# Building a binder against uroporphyrin-III C-methyltransferase: a residue-by-residue account

The target is uroporphyrin-III C-methyltransferase from Alphaproteobacteria, possibly one domain of it.

Target sequence: MPPARPPIPDTPGERIRVKRIYRAARVSDGKRILVDRLWPRGVAKDRARLFDWCKDIAPSDTLRHWFHANPDQWQDFSTRYRAELATREDLVCELAGYAQGDVVTLLYASKDEEHNNAVVLRDCLRRWLEREGKNDRPT

Starting binder, 69 residues: QERPLTEEDKRVLLRFLRFFVRMEEKARRGELSEEERERFEKARRRFPRGYPPRFQEFMRRALELLRRR

Folding the sequences together gives this model.
Amino acid sequence: MPPARPPIPDTPGERIRVKRIYRAARVSDGKRILVDRLWPRGVAKDRARLFDWCKDIAPSDTLRHWFHANPDQWQDFSTRYRAELATREDLVCELAGYAQGDVVTLLYASKDEEHNNAVVLRDCLRRWLEREGKNDRPT
Amino acid sequence: QERPLTEEDKRVLLRFLRFFVRMEEKARRGELSEEERERFEKARRRFPRGYPPRFQEFMRRALELLRRR
Repeated sequence: MPPARPPIPDTPGERIRVKRIYRAARVSDGKRILVDRLWPRGVAKDRARLFDWCKDIAPSDTLRHWFHANPDQWQDFSTRYRAELATREDLVCELAGYAQGDVVTLLYASKDEEHNNAVVLRDCLRRWLEREGKNDRPT
Repeated sequence: QERPLTEEDKRVLLRFLRFFVRMEEKARRGELSEEERERFEKARRRFPRGYPPRFQEFMRRALELLRRR
């Protein structure tokens, strides 16, 4: 019997996952979306099983090069990438929309599974979903 | 087999559709930056694929209402 697709989690934030693209694709990954700006080395496009390559949501080239040269500055990277994401709310909303009907697995190539752009994006999407459109906060 | 749309589903989808309509209006007025135009054209081509049929039906109806202002 083929493995059953796991149930879609009830909590919208739990529908958004991160996964290194070099790990085997699984049906349970749902919508597989690559969120790196550059295509990963050694991955054939026809075998990546992507729903989409959303490279416009990836960190800018400037930010990517800076973090590559300063890998110990995770908090600064996170802050700067969140600022970039604030200018791409259309893409954030689109990805959040997909999570209402499926699992969304954000794919990345970095060897650092804890400190990478997909982790920041997942957390951003989760926070966005938890607010449920209530983003009017007095400062 | 598709699950029913929840109220949360509708709110999240409506947030995206409001951005979609806003981009349509900006495009009509020539107010999109090059970057915004490219992203919007990709979203237009992809819409409404990737959503369950019931989501697509809701989104189509909601889009009609949002455009009516």

Every structure here is computed, and so is every outcome: a change in binding means a change in how favorably a structure prediction model rates the variant's interface, not a laboratory measurement.

## The 49–51 loop and the first helix

Step 1 makes one mutation, R49->G, in the binder loop between helices 2 and 3. It is strongly disfavored by the calculation, and the working design stays as it is. Before the change, the binder's R49 only grazes the target's F51 and Y98. With G49 the model no longer settles on a placement for the binder. So little contact is at stake that the contacts don't explain the size of the loss; glycine's extra backbone flexibility may contribute.

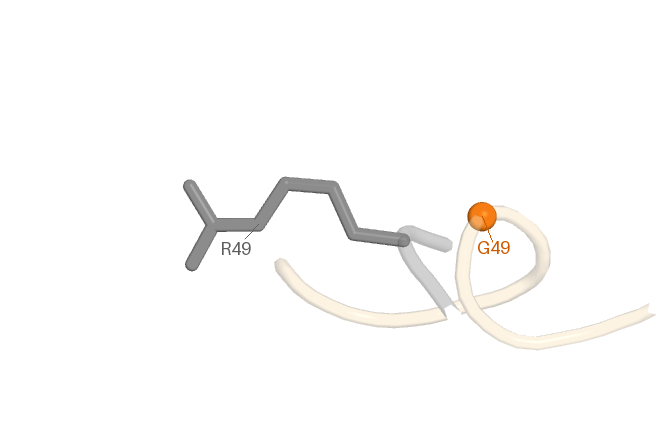
Close-up of R49->G, with the old side chain in gray, the new one in orange and the target in blue, though no target residue is close enough to be drawn. The close-ups each come from a single predicted structure, whose polar contacts are dashed; the text goes by what most predictions agree on, which may be fewer bonds.

Step 2 turns to helix 1 with V12->H. Predicted affinity is far lower, and V12 is kept. In the working design this valine is buried against the target's A96, Q100, W128 and L129, a largely nonpolar surface. The histidine variant has no reliable predicted position. The likely reason is polarity: histidine's ring is poorly suited to a greasy pocket that valine fills well.

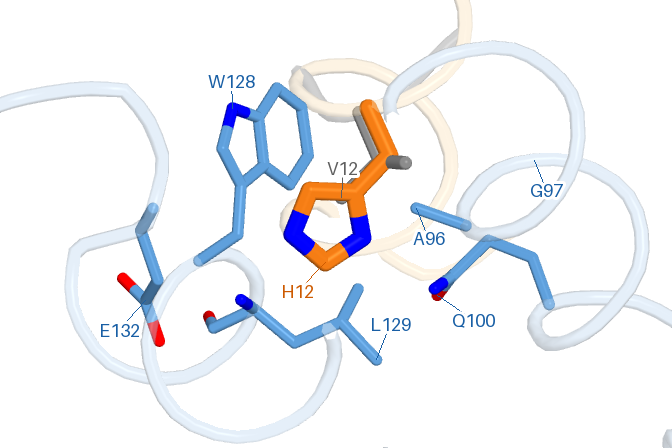
Close-up of V12->H, laid onto the earlier design's pose, with the target's A96, G97, Q100, W128, L129 and E132.

Step 3 combines four mutations: F19->R in helix 1, R46->Y in helix 2, and G50->D and Y51->V in the loop. Together they are inferior by the score, though the model still places the binder, in a shifted pose. R19 keeps contact with the target's D90 and C93 but not E89. Y46 gives up a salt bridge with the target's E94 and leans on K31 and Y98 instead. At position 50 the backbone hydrogen bond to K31 disappears, and V51 loses the hold that Y51 had on G97 and Y98. The binder's R3 gains a salt bridge with D10, while its R39 loses one with D90. The losses at the loop probably outweigh the gains, but no single mutation can be blamed. All four are dropped.

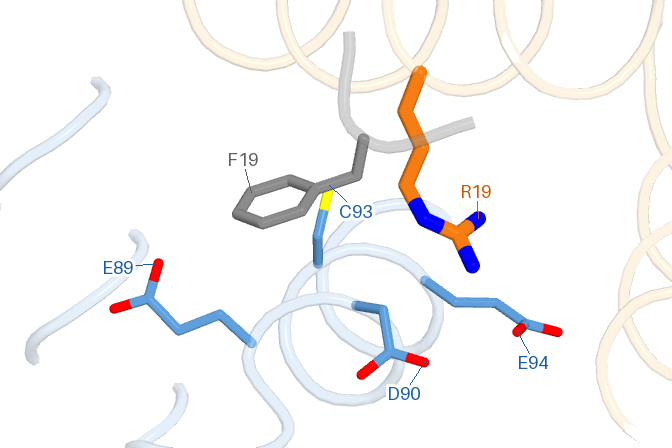
Close-up of F19->R with the target's E89, D90, C93 and E94.

Step 4 is D9->R, near the start of helix 1. The calculation rates it far below the working design, which carries on unchanged. The binder's D9 lightly touches the target's R15 and Q100; with R9, the predicted complex loses its definition. Charge offers a plausible reason, since the mutation puts a positive side chain where the target already has one, R15.

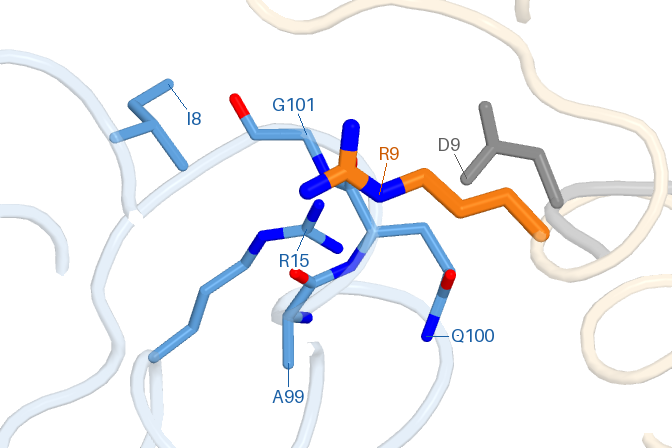
Close-up of D9->R, laid onto the earlier design's pose, with the target's I8, R15, A99, Q100 and G101.

## Helix 1 together with the loops and helix 3

Step 5 brings in R3->Y in the leading loop, R11->I in helix 1, R46->Y in helix 2 and F55->W in helix 3. The set is expected to hurt binding badly, and none of it is kept. In the working design, R3's side chain hydrogen-bonds to the backbone of the target's Q100, R11 brushes E132, R46 pairs with E94, and F55 sits on Q100 and G101. None of these contacts can be traced in the variant, whose pose is uncertain. Three positive charges vanish at once beside a target surface rich in acids, which may be part of the cause; the share due to F55->W is unknown.

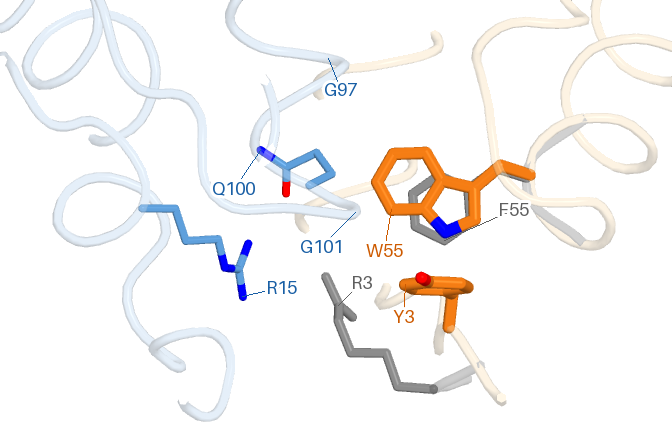
Close-up of R3->Y and F55->W, laid onto the earlier design's pose, with the target's R15, G97, Q100 and G101.

Step 6 mutates D9->S, L13->F and M23->S in helix 1 and R49->H in the loop. By the score, the result is greatly inferior, and the working design is retained. All four original residues make only slight contact: D9 with the target's R15 and Q100, L13 with G97, M23 with D90, and R49 with F51 and Y98. The variant gives no dependable pose. Such light contacts don't account for so large a drop, and the four changes can't be separated.

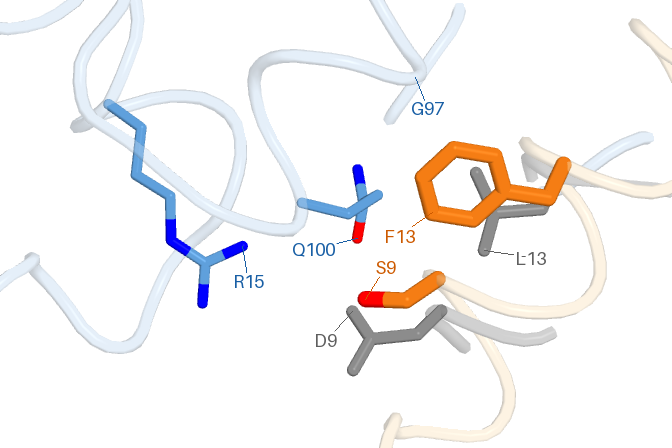
Close-up of D9->S and L13->F, laid onto the earlier design's pose, with the target's R15, G97 and Q100.

Step 7 puts E8->W, D9->Q and R15->Y into helix 1 and Y51->H into the loop. Predicted affinity falls steeply, so all four are set aside. The binder's E8 rests on the target's P12, its R15 forms a salt bridge with E89 while lying across W128, and its Y51 covers G97 and Y98. The new side chains can't be assigned contacts with any confidence. Losing R15's charge opposite E89 is one probable cost, but the step doesn't isolate it.

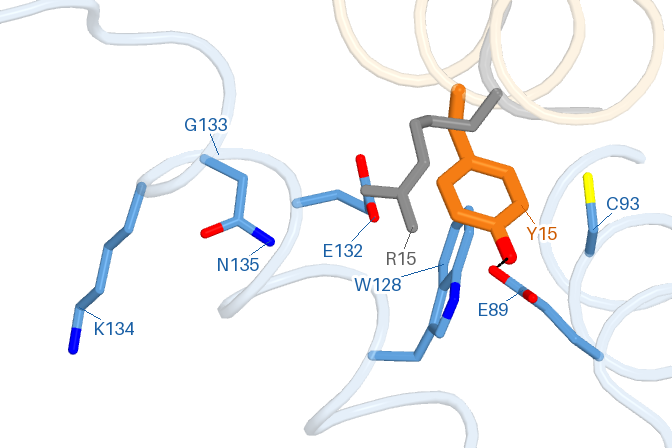
Close-up of R15->Y with the target's E89, C93, W128, E132, G133, K134 and N135.

## The backbone contact at position 50

Step 8 is a single loop mutation, G50->S. The calculation sees essentially no difference, so the working design keeps its glycine. The binder's backbone at position 50 holds its hydrogen bond to the target's K31, and the serine side chain adds contact with F51. Elsewhere, the binder's E8 reaches G133, and its E35 comes near D56, an unfavorable pairing of like charges. A small side chain seems to be tolerated here because the backbone bond survives it.

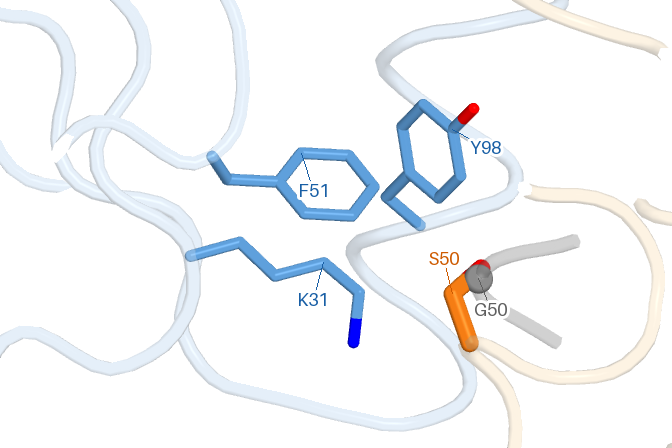
Close-up of G50->S with the target's K31, F51 and Y98.

## The acidic patch under helices 1 and 2

Step 9 joins R3->K, R15->T and F19->Y with R39->K in helix 2. The combination is heavily disfavored, and nothing is carried forward. In the working design, the binder's R15 pairs with the target's E89, F19 lies over E89, D90 and C93, and R39 pairs with D90 while also covering D56 and L91. The model finds no trustworthy arrangement for the variant. R15->T removes a charge facing an acid, a likely contributor, but the other three mutations blur the picture.

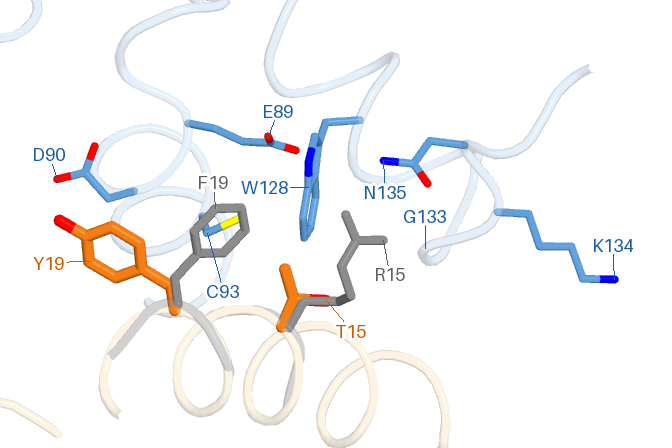
Close-up of R15->T and F19->Y, laid onto the earlier design's pose, with the target's E89, D90, C93, W128, G133, K134 and N135.

Step 10 tests position 19 alone, with F19->W. Expected binding is much weaker, and phenylalanine stays. F19 contacts the target's E89, D90 and C93; for W19, no settled pose emerges. Both side chains are aromatic, so size is the likelier problem: tryptophan is bulkier and may not fit between helix 1 and this surface.

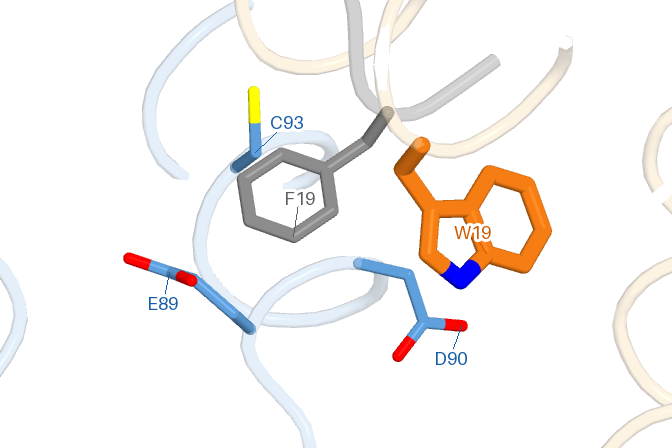
Close-up of F19->W with the target's E89, D90 and C93.

Step 11 is also a lone mutation, R39->Y in helix 2. It is far inferior by the score, and R39 remains. The arginine makes a salt bridge with the target's D90 and lies along D56 and L91. Tyrosine leaves the binder without a clear predicted placement. It carries no positive charge to answer D90, which probably explains much of the loss.

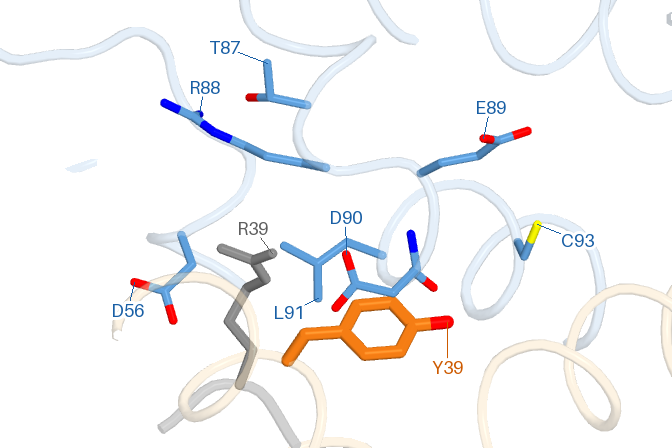
Close-up of R39->Y, laid onto the earlier design's pose, with the target's D56, T87, R88, E89, D90, L91 and C93.

## The aromatic loop residue and its neighbors

Step 12 mutates Y51->F in the loop. This one is expected to help: it is superior by the score, and F51 joins the working design. The new ring covers the same two target residues as the old, G97 and Y98, while the binder's E8 lets go of P12. Only a hydroxyl group has been removed. Since tyrosine shows no hydrogen bond here, burying that polar group may have carried a cost that phenylalanine avoids.

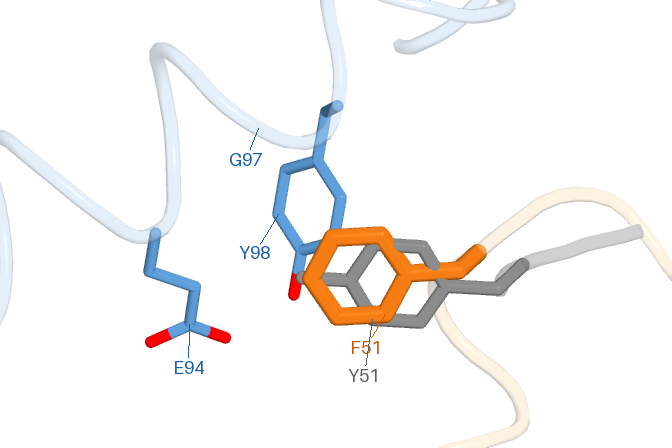
Close-up of Y51->F with the target's E94, G97 and Y98.

Step 13 is K42->R in helix 2. Predicted affinity is about the same, and K42 stays. Either side chain forms a salt bridge with the target's D56, and with R42 the binder's R46 also touches D52. The like-for-like swap of positive charge probably explains the flat result.

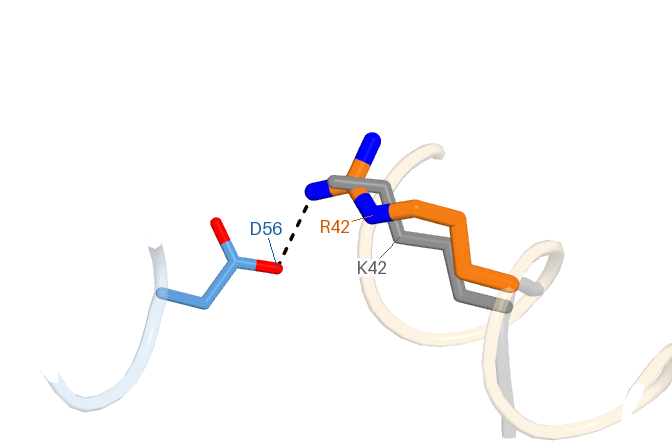
Close-up of K42->R with the target's D56.

Step 14 returns to position 9 with D9->Q, on its own this time. The calculation favors it, and Q9 is carried forward with F51. Aspartate only skims the target's Q100, whereas glutamine rests against that residue and its side chain hydrogen-bonds to the backbone there. The binder's R3 also no longer crowds the like-charged R15 of the target. A neutral polar side chain that can hydrogen-bond appears to suit this spot.

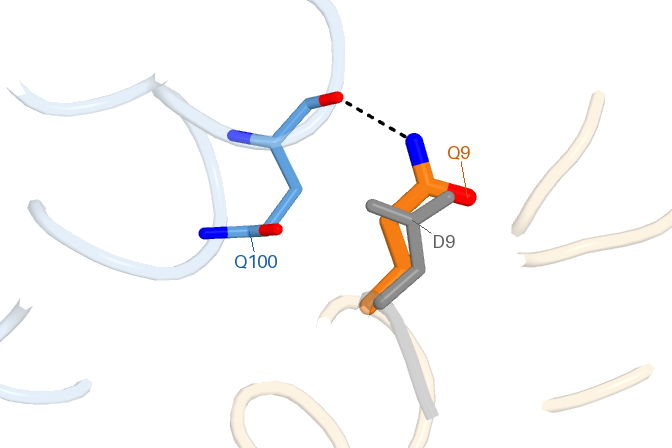
Close-up of D9->Q with the target's Q100.

Step 15 applies Q9->M, L13->F and F19->K in helix 1 and F51->H in the loop. Together they are predicted to bind far less well, and the working design is unchanged. At stake are Q9's hydrogen bond to the target's Q100, L13's contact with G97, F19's with E89, D90 and C93, and F51's with G97 and Y98. The variant's pose can't be relied on. Methionine can't replace glutamine's hydrogen bond, a probable part of the loss, though not one this step separates out.

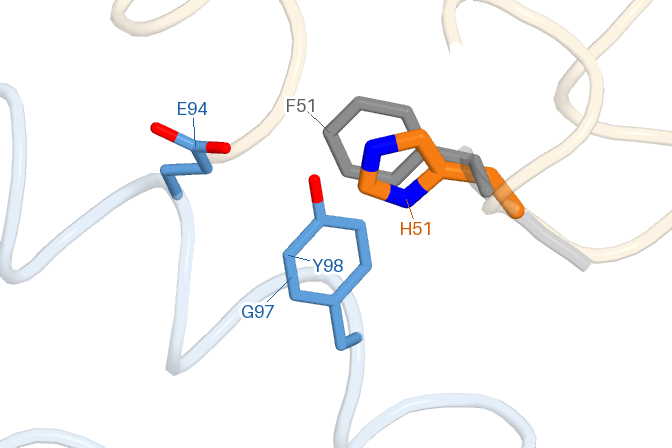
Close-up of F51->H with the target's E94, G97 and Y98.

Step 16 combines R11->Y, L13->R and F19->Y in helix 1 with R39->H in helix 2. The calculation strongly disfavors the set, and all four are discarded. The binder's R11 has been hydrogen-bonding through its side chain to the backbone of the target's E132 and G133, L13 has been touching G97, and R39 has been paired with D90. The model can't place the variant well enough to show what replaces them. Weakening R39's charge near D90 plausibly hurts, but the blame can't be divided.

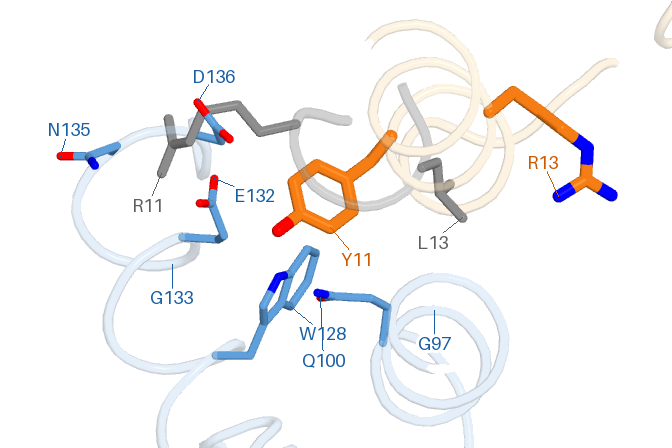
Close-up of R11->Y and L13->R with the target's G97, Q100, W128, E132, G133, N135 and D136.

Step 17 makes E8->L, F16->Y and F19->V in helix 1 and G50->A in the loop. Predicted affinity is higher, and all four enter the working design. L8 leaves the target's G133 for P12 and E132. Y16 keeps E94 but not C93, and the smaller V19 touches only D90. A50 keeps the backbone hydrogen bond to K31 and adds contact with F51 and Y98. The binder's R22 now pairs with D90, as its R39 lets go. Trading E8's charge for a nonpolar side chain beside P12 may help, but the gain belongs to the set, not to any one member.

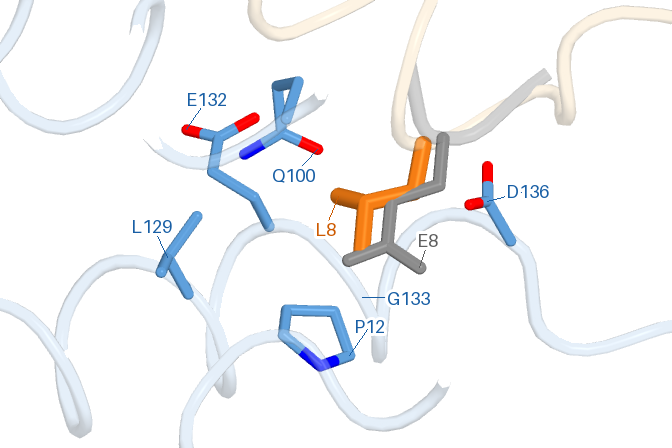
Close-up of E8->L with the target's P12, Q100, L129, E132, G133 and D136.

## The full interface

The best design overall is the one from step 17, carrying E8->L, D9->Q, F16->Y, F19->V, G50->A and Y51->F. It is predicted to be far better than the start, with a confidently modelled interface.

Final binder: QERPLTELQKRVLLRYLRVFVRMEEKARRGELSEEERERFEKARRRFPRAFPPRFQEFMRRALELLRRR

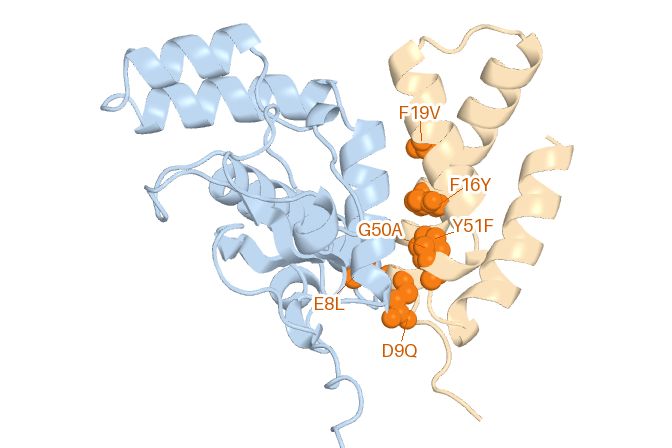
The whole final complex, with the target in pale blue, the binder in pale orange and the side chains that differ from the start as orange spheres.

## What this target wants from a binder

The predictions favor a nonpolar side chain at position 12, where valine meets the target's A96, Q100 and W128; histidine alone undoes the pose. Position 9 favors neutral, hydrogen-bonding glutamine over aspartate, and arginine is to be avoided next to the target's R15. Position 8 accepts leucine near P12, though only as part of a successful set.

The target's acids call for arginines. R39 is the best supported: tyrosine fails there alone, and lysine and histidine fail in combinations. In the final model it pairs with D52 and E94. R15, facing E89 and E132, and R46, facing D52, are also worth keeping, but their replacements were tried only in groups. At position 42, lysine and arginine serve about equally.

Position 19 disfavors tryptophan outright. Valine sits there in the best design, which suggests that bulk is a risk, though its own effect is not isolated.

In the loop, phenylalanine at 51 is favored over tyrosine against G97 and Y98, while valine and histidine appear only in losing sets. Position 50 suits a small residue that preserves the backbone bond to K31: serine is neutral, alanine belongs to the best set, and aspartate loses the bond in a losing one. R49 is best left alone, even though its few contacts don't show why.